# Fitting a minibinder to the strand edges of CcmA

An exposed β-strand edge poses a double chemical problem: its backbone needs hydrogen-bond partners, while the greasy side chains beside it need shelter from water. Here a 75-residue minibinder meets such edges on CcmA, a cell shape-determining protein from a Gammaproteobacteria bacterium.

Target: MFDKFTDNTNGGAHTLVSRTTEVVGDIHFNGELIIEGRVIGKIYADDDSSAVIRVAEKGVVEGEISVPTAIINGLVQGDVRSGTHVELSAKAVVLGNVYYKTIEMVMGSELNGNLKHLGINQHEPNPSVEDKKFITDEEIAALATQTESSQKS

Starting binder: GPERLRITGPVIVQPLPDGRYRVILRDDDGRYYYSDAEPVDEDTIGPRLRLRDIDDPDNVIPLDVRVNFPLSELQ

A model of the two together, with the target as the first chain:
Amino acid sequence: MFDKFTDNTNGGAHTLVSRTTEVVGDIHFNGELIIEGRVIGKIYADDDSSAVIRVAEKGVVEGEISVPTAIINGLVQGDVRSGTHVELSAKAVVLGNVYYKTIEMVMGSELNGNLKHLGINQHEPNPSVEDKKFITDEEIAALATQTESSQKS
Amino acid sequence: GPERLRITGPVIVQPLPDGRYRVILRDDDGRYYYSDAEPVDEDTIGPRLRLRDIDDPDNVIPLDVRVNFPLSELQ
Repeated sequence: MFDKFTDNTNGGAHTLVSRTTEVVGDIHFNGELIIEGRVIGKIYADDDSSAVIRVAEKGVVEGEISVPTAIINGLVQGDVRSGTHVELSAKAVVLGNVYYKTIEMVMGSELNGNLKHLGINQHEPNPSVEDKKFITDEEIAALATQTESSQKS
Repeated sequence: GPERLRITGPVIVQPLPDGRYRVILRDDDGRYYYSDAEPVDEDTIGPRLRLRDIDDPDNVIPLDVRVNFPLSELQ
């Protein structure tokens, strides 16, 4: 039962902003950050591709979240930039754009903003503007035609 | 499943001739879904999107997710 594994493991830190706590300012963290209270500022994971933020049901973030994995079940007023995964849980409300590689939306969640896909390949994300042109005009037309021609003889 | 939707690609929003907007997305199984949304105001569409399977439009997925898109970003 030992050692070496303890020196930087476990995603390192577990950080909690408790329900009665308000943080005004930016947060840089590694490991897991749980927001039960309120953060007014930007939240960044420092070079930790396995970092996770969880915004609890009563949690509020007013500012940008830039964390590889975001699990949101509370209120976020700002953009969410997550290069690995985003989950919008049943109580989630996001007022801003969500930049994602994969996103899961649970029944009851709410997004007021755009869903912007970050691309899949190893180009460190094409300038995310390319999300708007990921599908060709011909593919879009095919989808629109398919749904419009739902059975017109 | 029916209580959540997992998306691994882009979400496409395109205008319709009747003033609505069609939101099209594909889940991780490759199935296409759409919802037609009305403008909420000059700058936003929503408030709720009820997703329909493009291949079977009568099959409404009971996933009630609300997405309001800024119209200024659709162009």

All structures are modelled, and every verdict on binding is computed from them rather than measured. Each mutant is made from the baseline, the best design so far, and compared with it.

## Q14L

What does leucine do in place of binder strand residue Gln14?

Prediction: Binding is expected to stay about the same. Glutamine only grazes target Ile140 and Ala144, whereas leucine rests against Ile140. The added hydrophobic contact brings no clear benefit, and the baseline stands.

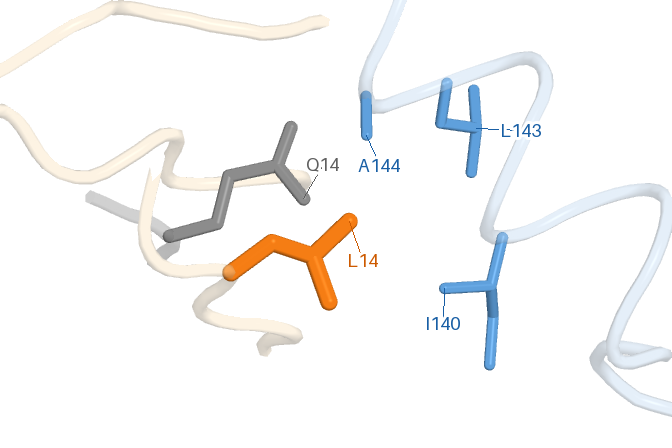
Q14L near target Ile140, Leu143 and Ala144, with the old side chain gray, the new one orange and target residues blue. These views use one predicted model apiece and draw its polar contacts as dashes; the text counts only contacts that most of the models share.

## G9N+V11A

How does a binder loop respond when Gly9 becomes asparagine and Val11 alanine?

Prediction: The mutant comes out behind and is dropped. Gly9 originally hydrogen-bonds through its backbone to target Tyr100, and Val11 touches target Leu115. The mutant cannot be placed reliably, so losing glycine's flexibility or valine's bulk is only a possible cause.

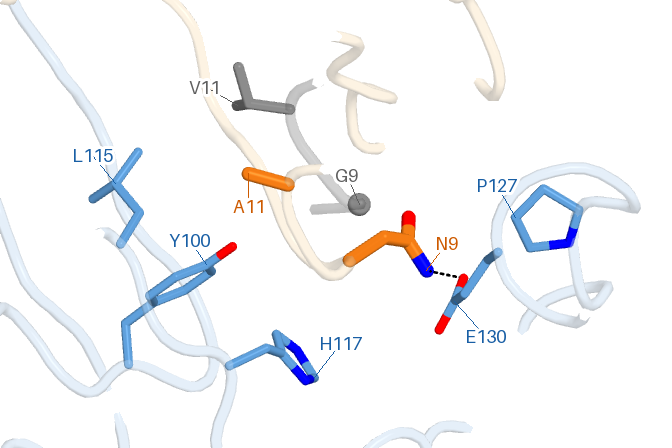
G9N+V11A with target Tyr100, Leu115 and His117.

## P70N

What follows from replacing Pro70, in a binder interface strand, with asparagine?

Prediction: Modelled binding is stronger, and P70N joins the baseline. Proline lies against target Gly113 and Asn114; asparagine makes a backbone hydrogen bond to Asn114. Proline lacks an amide hydrogen, so replacing it plausibly suits this edge, even though binder Ile12 loses contact with target Ile135.

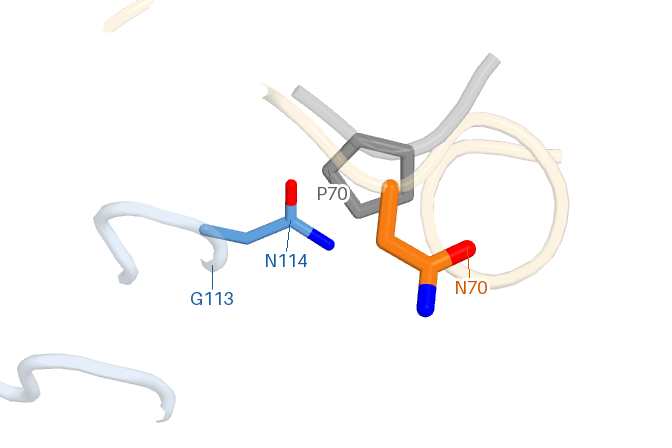
P70N beside target Gly113 and Asn114.

## R26L

Does exchanging binder strand residue Arg26 for leucine matter?

Prediction: It scores below the baseline, so arginine stays. Neither residue touches the target consistently, leaving the result unexplained by contacts.

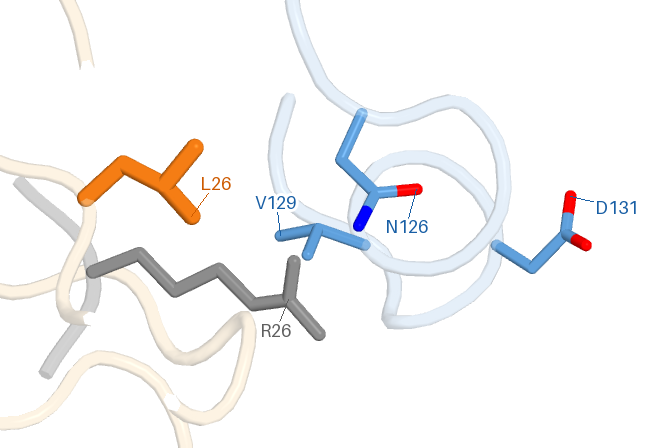
R26L with target Asn126, Val129 and Asp131.

## V67I

What happens when binder strand residue Val67 grows into isoleucine?

Prediction: The two designs score about level, and valine stays. Side-chain contact with target Leu111 gives way to backbone pairing with it. The binder also repositions, gaining nonpolar contacts while its other residues lose backbone bonds to target Gly108, Ser109 and Leu111. These changes may cancel.

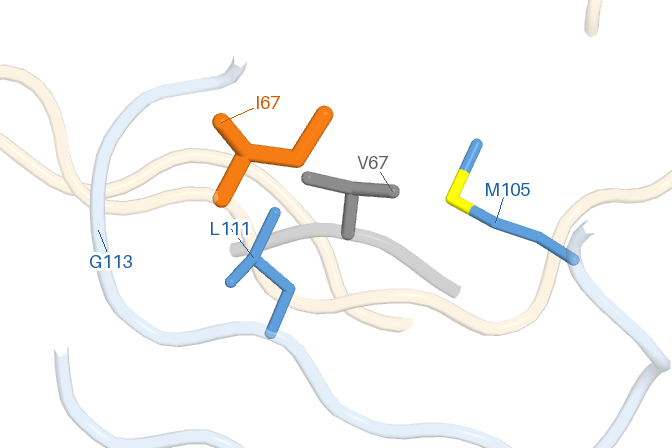
V67I near target Met105, Leu111 and Gly113.

## V65Y

How does tyrosine fare in place of Val65 on the same binder strand?

Prediction: Computed binding hardly changes, and the baseline stands. Tyrosine keeps valine's contact with target Met105, hydrogen-bonds to its backbone and reaches target Val106. There seems to be room for a ring, but no reward.

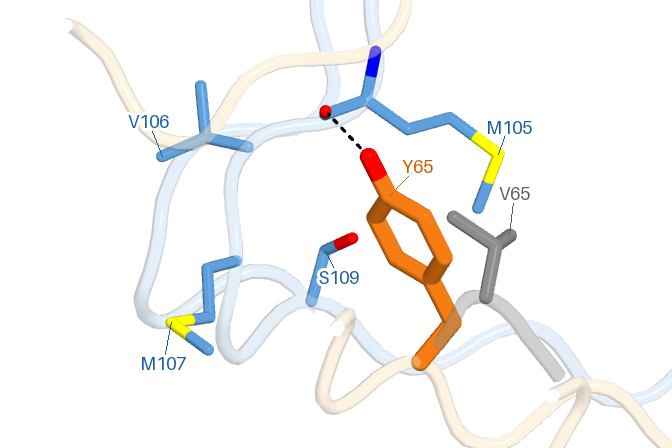
V65Y beside target Met105, Val106 and Met107.

## I61L+D64E

What comes of two conservative binder loop mutations, Ile61 to leucine and Asp64 to glutamate?

Prediction: The pair comes out ahead and is carried forward. Position 61 has no lasting target contact either way, and Glu64 gives up aspartate's backbone bond to target Gly108. Binder Arg66 now bonds to the Gly108 backbone instead of pairing with target Ser109, while binder Phe69 meets target Leu115. This rearrangement may explain the gain, but neither mutation can be credited alone.

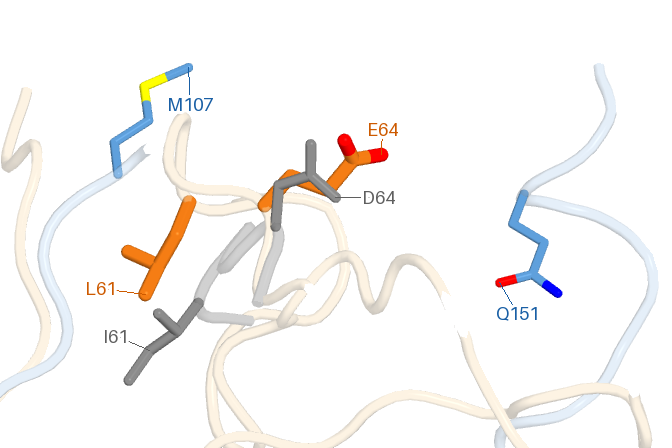
I61L+D64E with target Met107 and Gln151.

## V67I with Leu61 and Glu64

With that loop altered, how does isoleucine compare with binder Val67?

Prediction: It roughly ties and is not kept. Isoleucine adds target Met105 to valine's Leu111 contact, but binder Phe69 leaves target Leu115, perhaps an even trade.

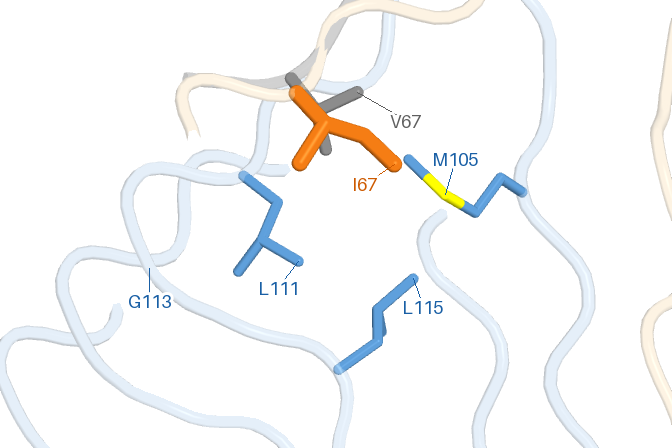
V67I near target Met105, Leu111 and Leu115, with the old binder overlaid on the new pose.

## R66P+N70P

What if binder strand residues Arg66 and Asn70 both become proline?

Prediction: The pair is predicted to impair binding and is discarded. Pro66 retains backbone pairing with target Leu111, but trades arginine's Gly108 bond and Glu110 contact for contacts with target Met105 and Ser109. Pro70 touches target Gly113 and loses the bond to Asn114. Undoing P70N probably contributes; the effect of R66P is not isolated.

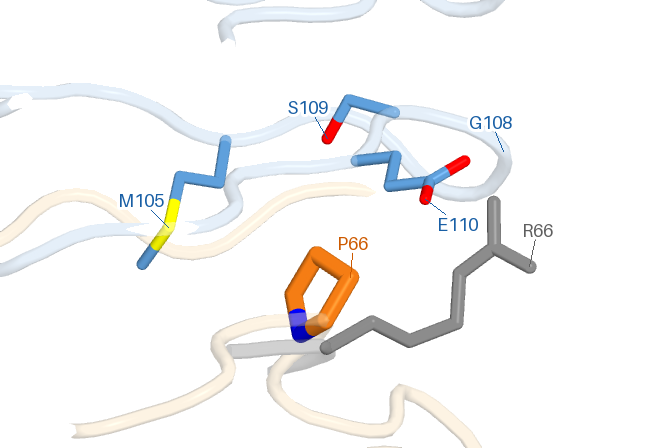
R66P among target Met105, Gly108, Ser109 and Glu110.

## N68K

What does lysine change at binder strand residue Asn68?

Prediction: Expected binding is much the same, so asparagine remains. Lysine loses the hydrogen bond to target Asn112 but still touches it, and backbone pairing with target Leu111 and Gly113 survives. The backbone appears to matter most here.

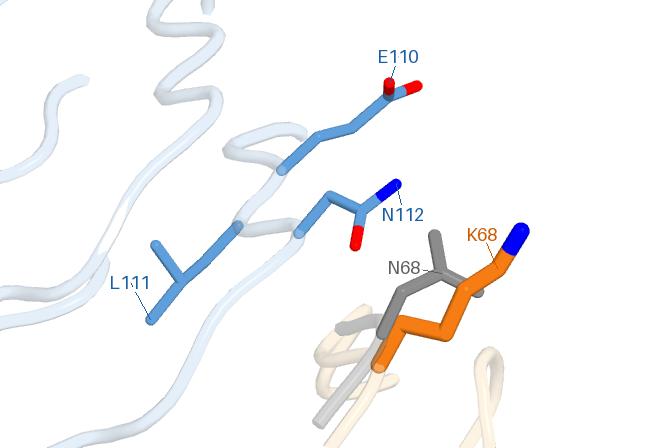
N68K beside target Glu110, Leu111 and Asn112.

## L63F

How does phenylalanine compare with binder loop residue Leu63?

Prediction: It scores above leucine and enters the baseline. Both lean on target Met107, and binder Val67 now also reaches target Met105. Aromatic rings often sit favorably against methionine's polarizable sulfur, a plausible reason for the gain.

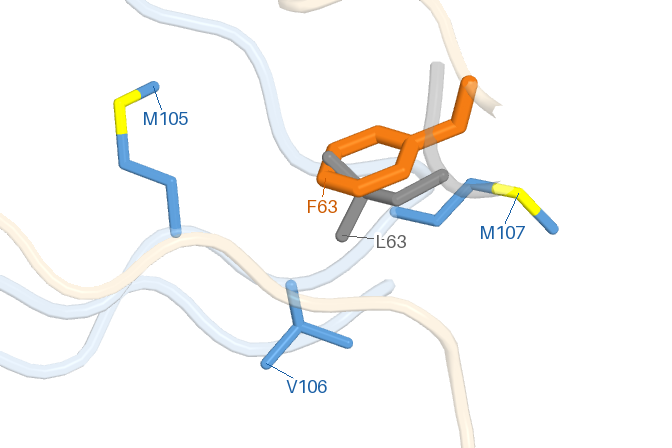
L63F near target Met105, Val106 and Met107.

## F63H+V65S

What happens with histidine at binder Phe63 and serine at nearby Val65?

Prediction: Modelled binding is far weaker, and neither is kept. His63 contacts target Met105 and Val106 instead of Met107. Ser65 exchanges valine's Met105 contact for hydrogen bonds to target Ser109 and the Val106 backbone. New polar bonds apparently cannot replace hydrophobic cover on the methionines, though each mutation's share is unknown.

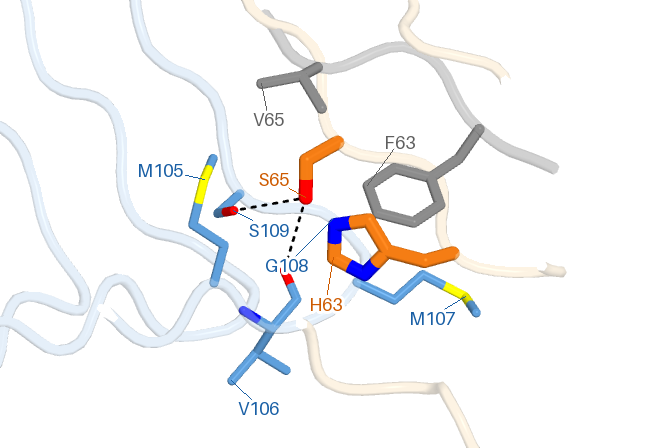
F63H+V65S with target Met105, Val106, Met107 and Ser109.

## P15I

What does isoleucine do in place of binder strand residue Pro15?

Prediction: The mutant falls far behind, so proline stays. Proline has no persistent target contact, whereas isoleucine reaches target Phe134; meanwhile, binder Pro2 leaves target Val106. These contacts hardly explain so large a loss. Proline might help shape the binder itself.

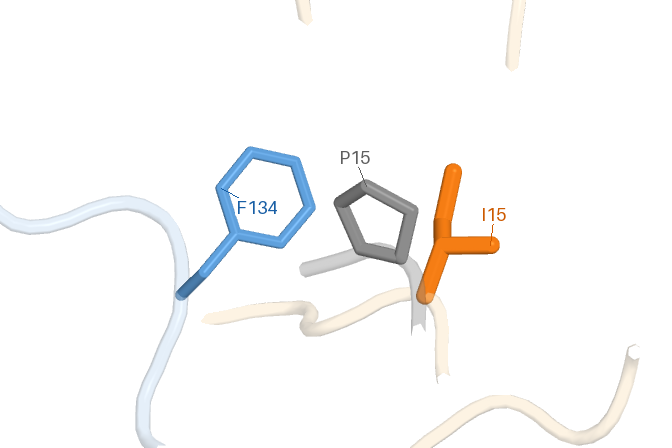
P15I beside target Phe134.

## F63R

How does arginine fare at binder loop residue Phe63?

Prediction: It is predicted to diminish binding greatly and is rejected. The contact with target Met107 disappears, the binder settles differently, and its Val67 loses target Met105. A charged group is probably a poor partner for this nonpolar patch.

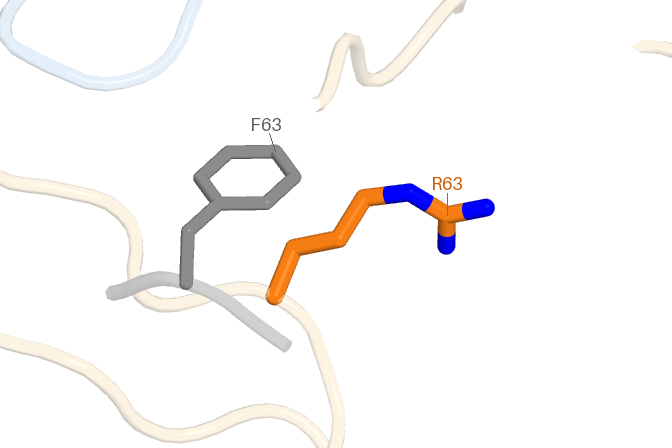
F63R, with the old binder overlaid on the new pose.

## V67I with Phe63

With Phe63 present, what does isoleucine do at binder Val67?

Prediction: It is predicted to improve binding and joins the baseline. Both side chains touch target Met105 and Leu111, so no new partner explains the gain. Since this mutation was neutral earlier, its extra carbon may fill space usefully only in the setting Phe63 creates.

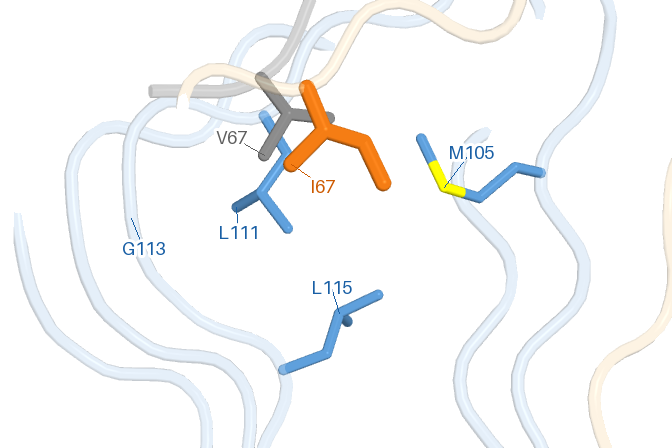
V67I among target Met105, Leu111, Gly113 and Leu115.

## E73I

What follows when binder loop residue Glu73 becomes isoleucine?

Prediction: The mutant scores below the baseline, and glutamate stays. The backbone hydrogen bond to target Lys116 is lost, and isoleucine merely brushes target Asn97, Asn114 and Lys116. Binder Ile24 and Phe69 also lose target contacts. These polar surroundings probably suit glutamate better.

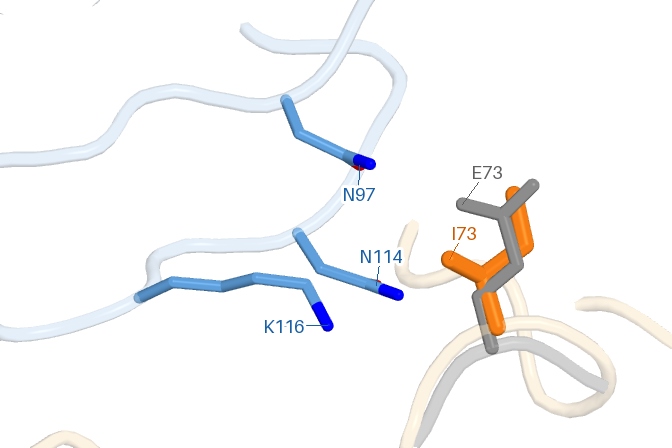
E73I near target Asn97, Asn114 and Lys116, with the old binder overlaid on the new pose.

## The design carrying I61L+L63F+D64E+V67I+P70N

The best design overall comes out far ahead of the start in the prediction, with a confidently modelled interface.

Final binder: GPERLRITGPVIVQPLPDGRYRVILRDDDGRYYYSDAEPVDEDTIGPRLRLRDIDDPDNVLPFEVRINFNLSELQ

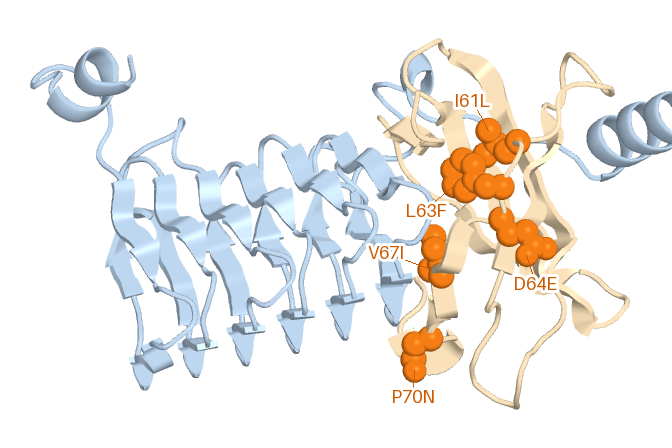
The final complex, with the target pale blue, the binder pale orange and side chains that differ from the start as orange spheres.

## What CcmA wants from a binder

The predictions favor backbone pairing along two target segments. Binder Glu3, Leu5 and Ile7 pair with target Met107, Met105 and Ile103, while binder Arg66, Asn68 and Asn70 bond along target Leu111 to Asn114. Binder position 68 tolerates lysine, and position 70 prefers asparagine to proline. Binder Arg4 and Arg6 form salt bridges with target Glu104, though no mutant tests them.

The models also favor hydrophobic cover: phenylalanine at binder position 63 against target Met107, valine or tyrosine at 65 against Met105, and, once Phe63 is present, isoleucine at 67 against Met105 and Leu111. Binder Leu61 and Glu64 are favored as a pair.

On the binder, the predictions argue against arginine at 63, isoleucine at 73, and the pairs F63H+V65S, G9N+V11A and R66P+N70P. They also favor keeping Pro15 and Arg26, although neither holds the target directly.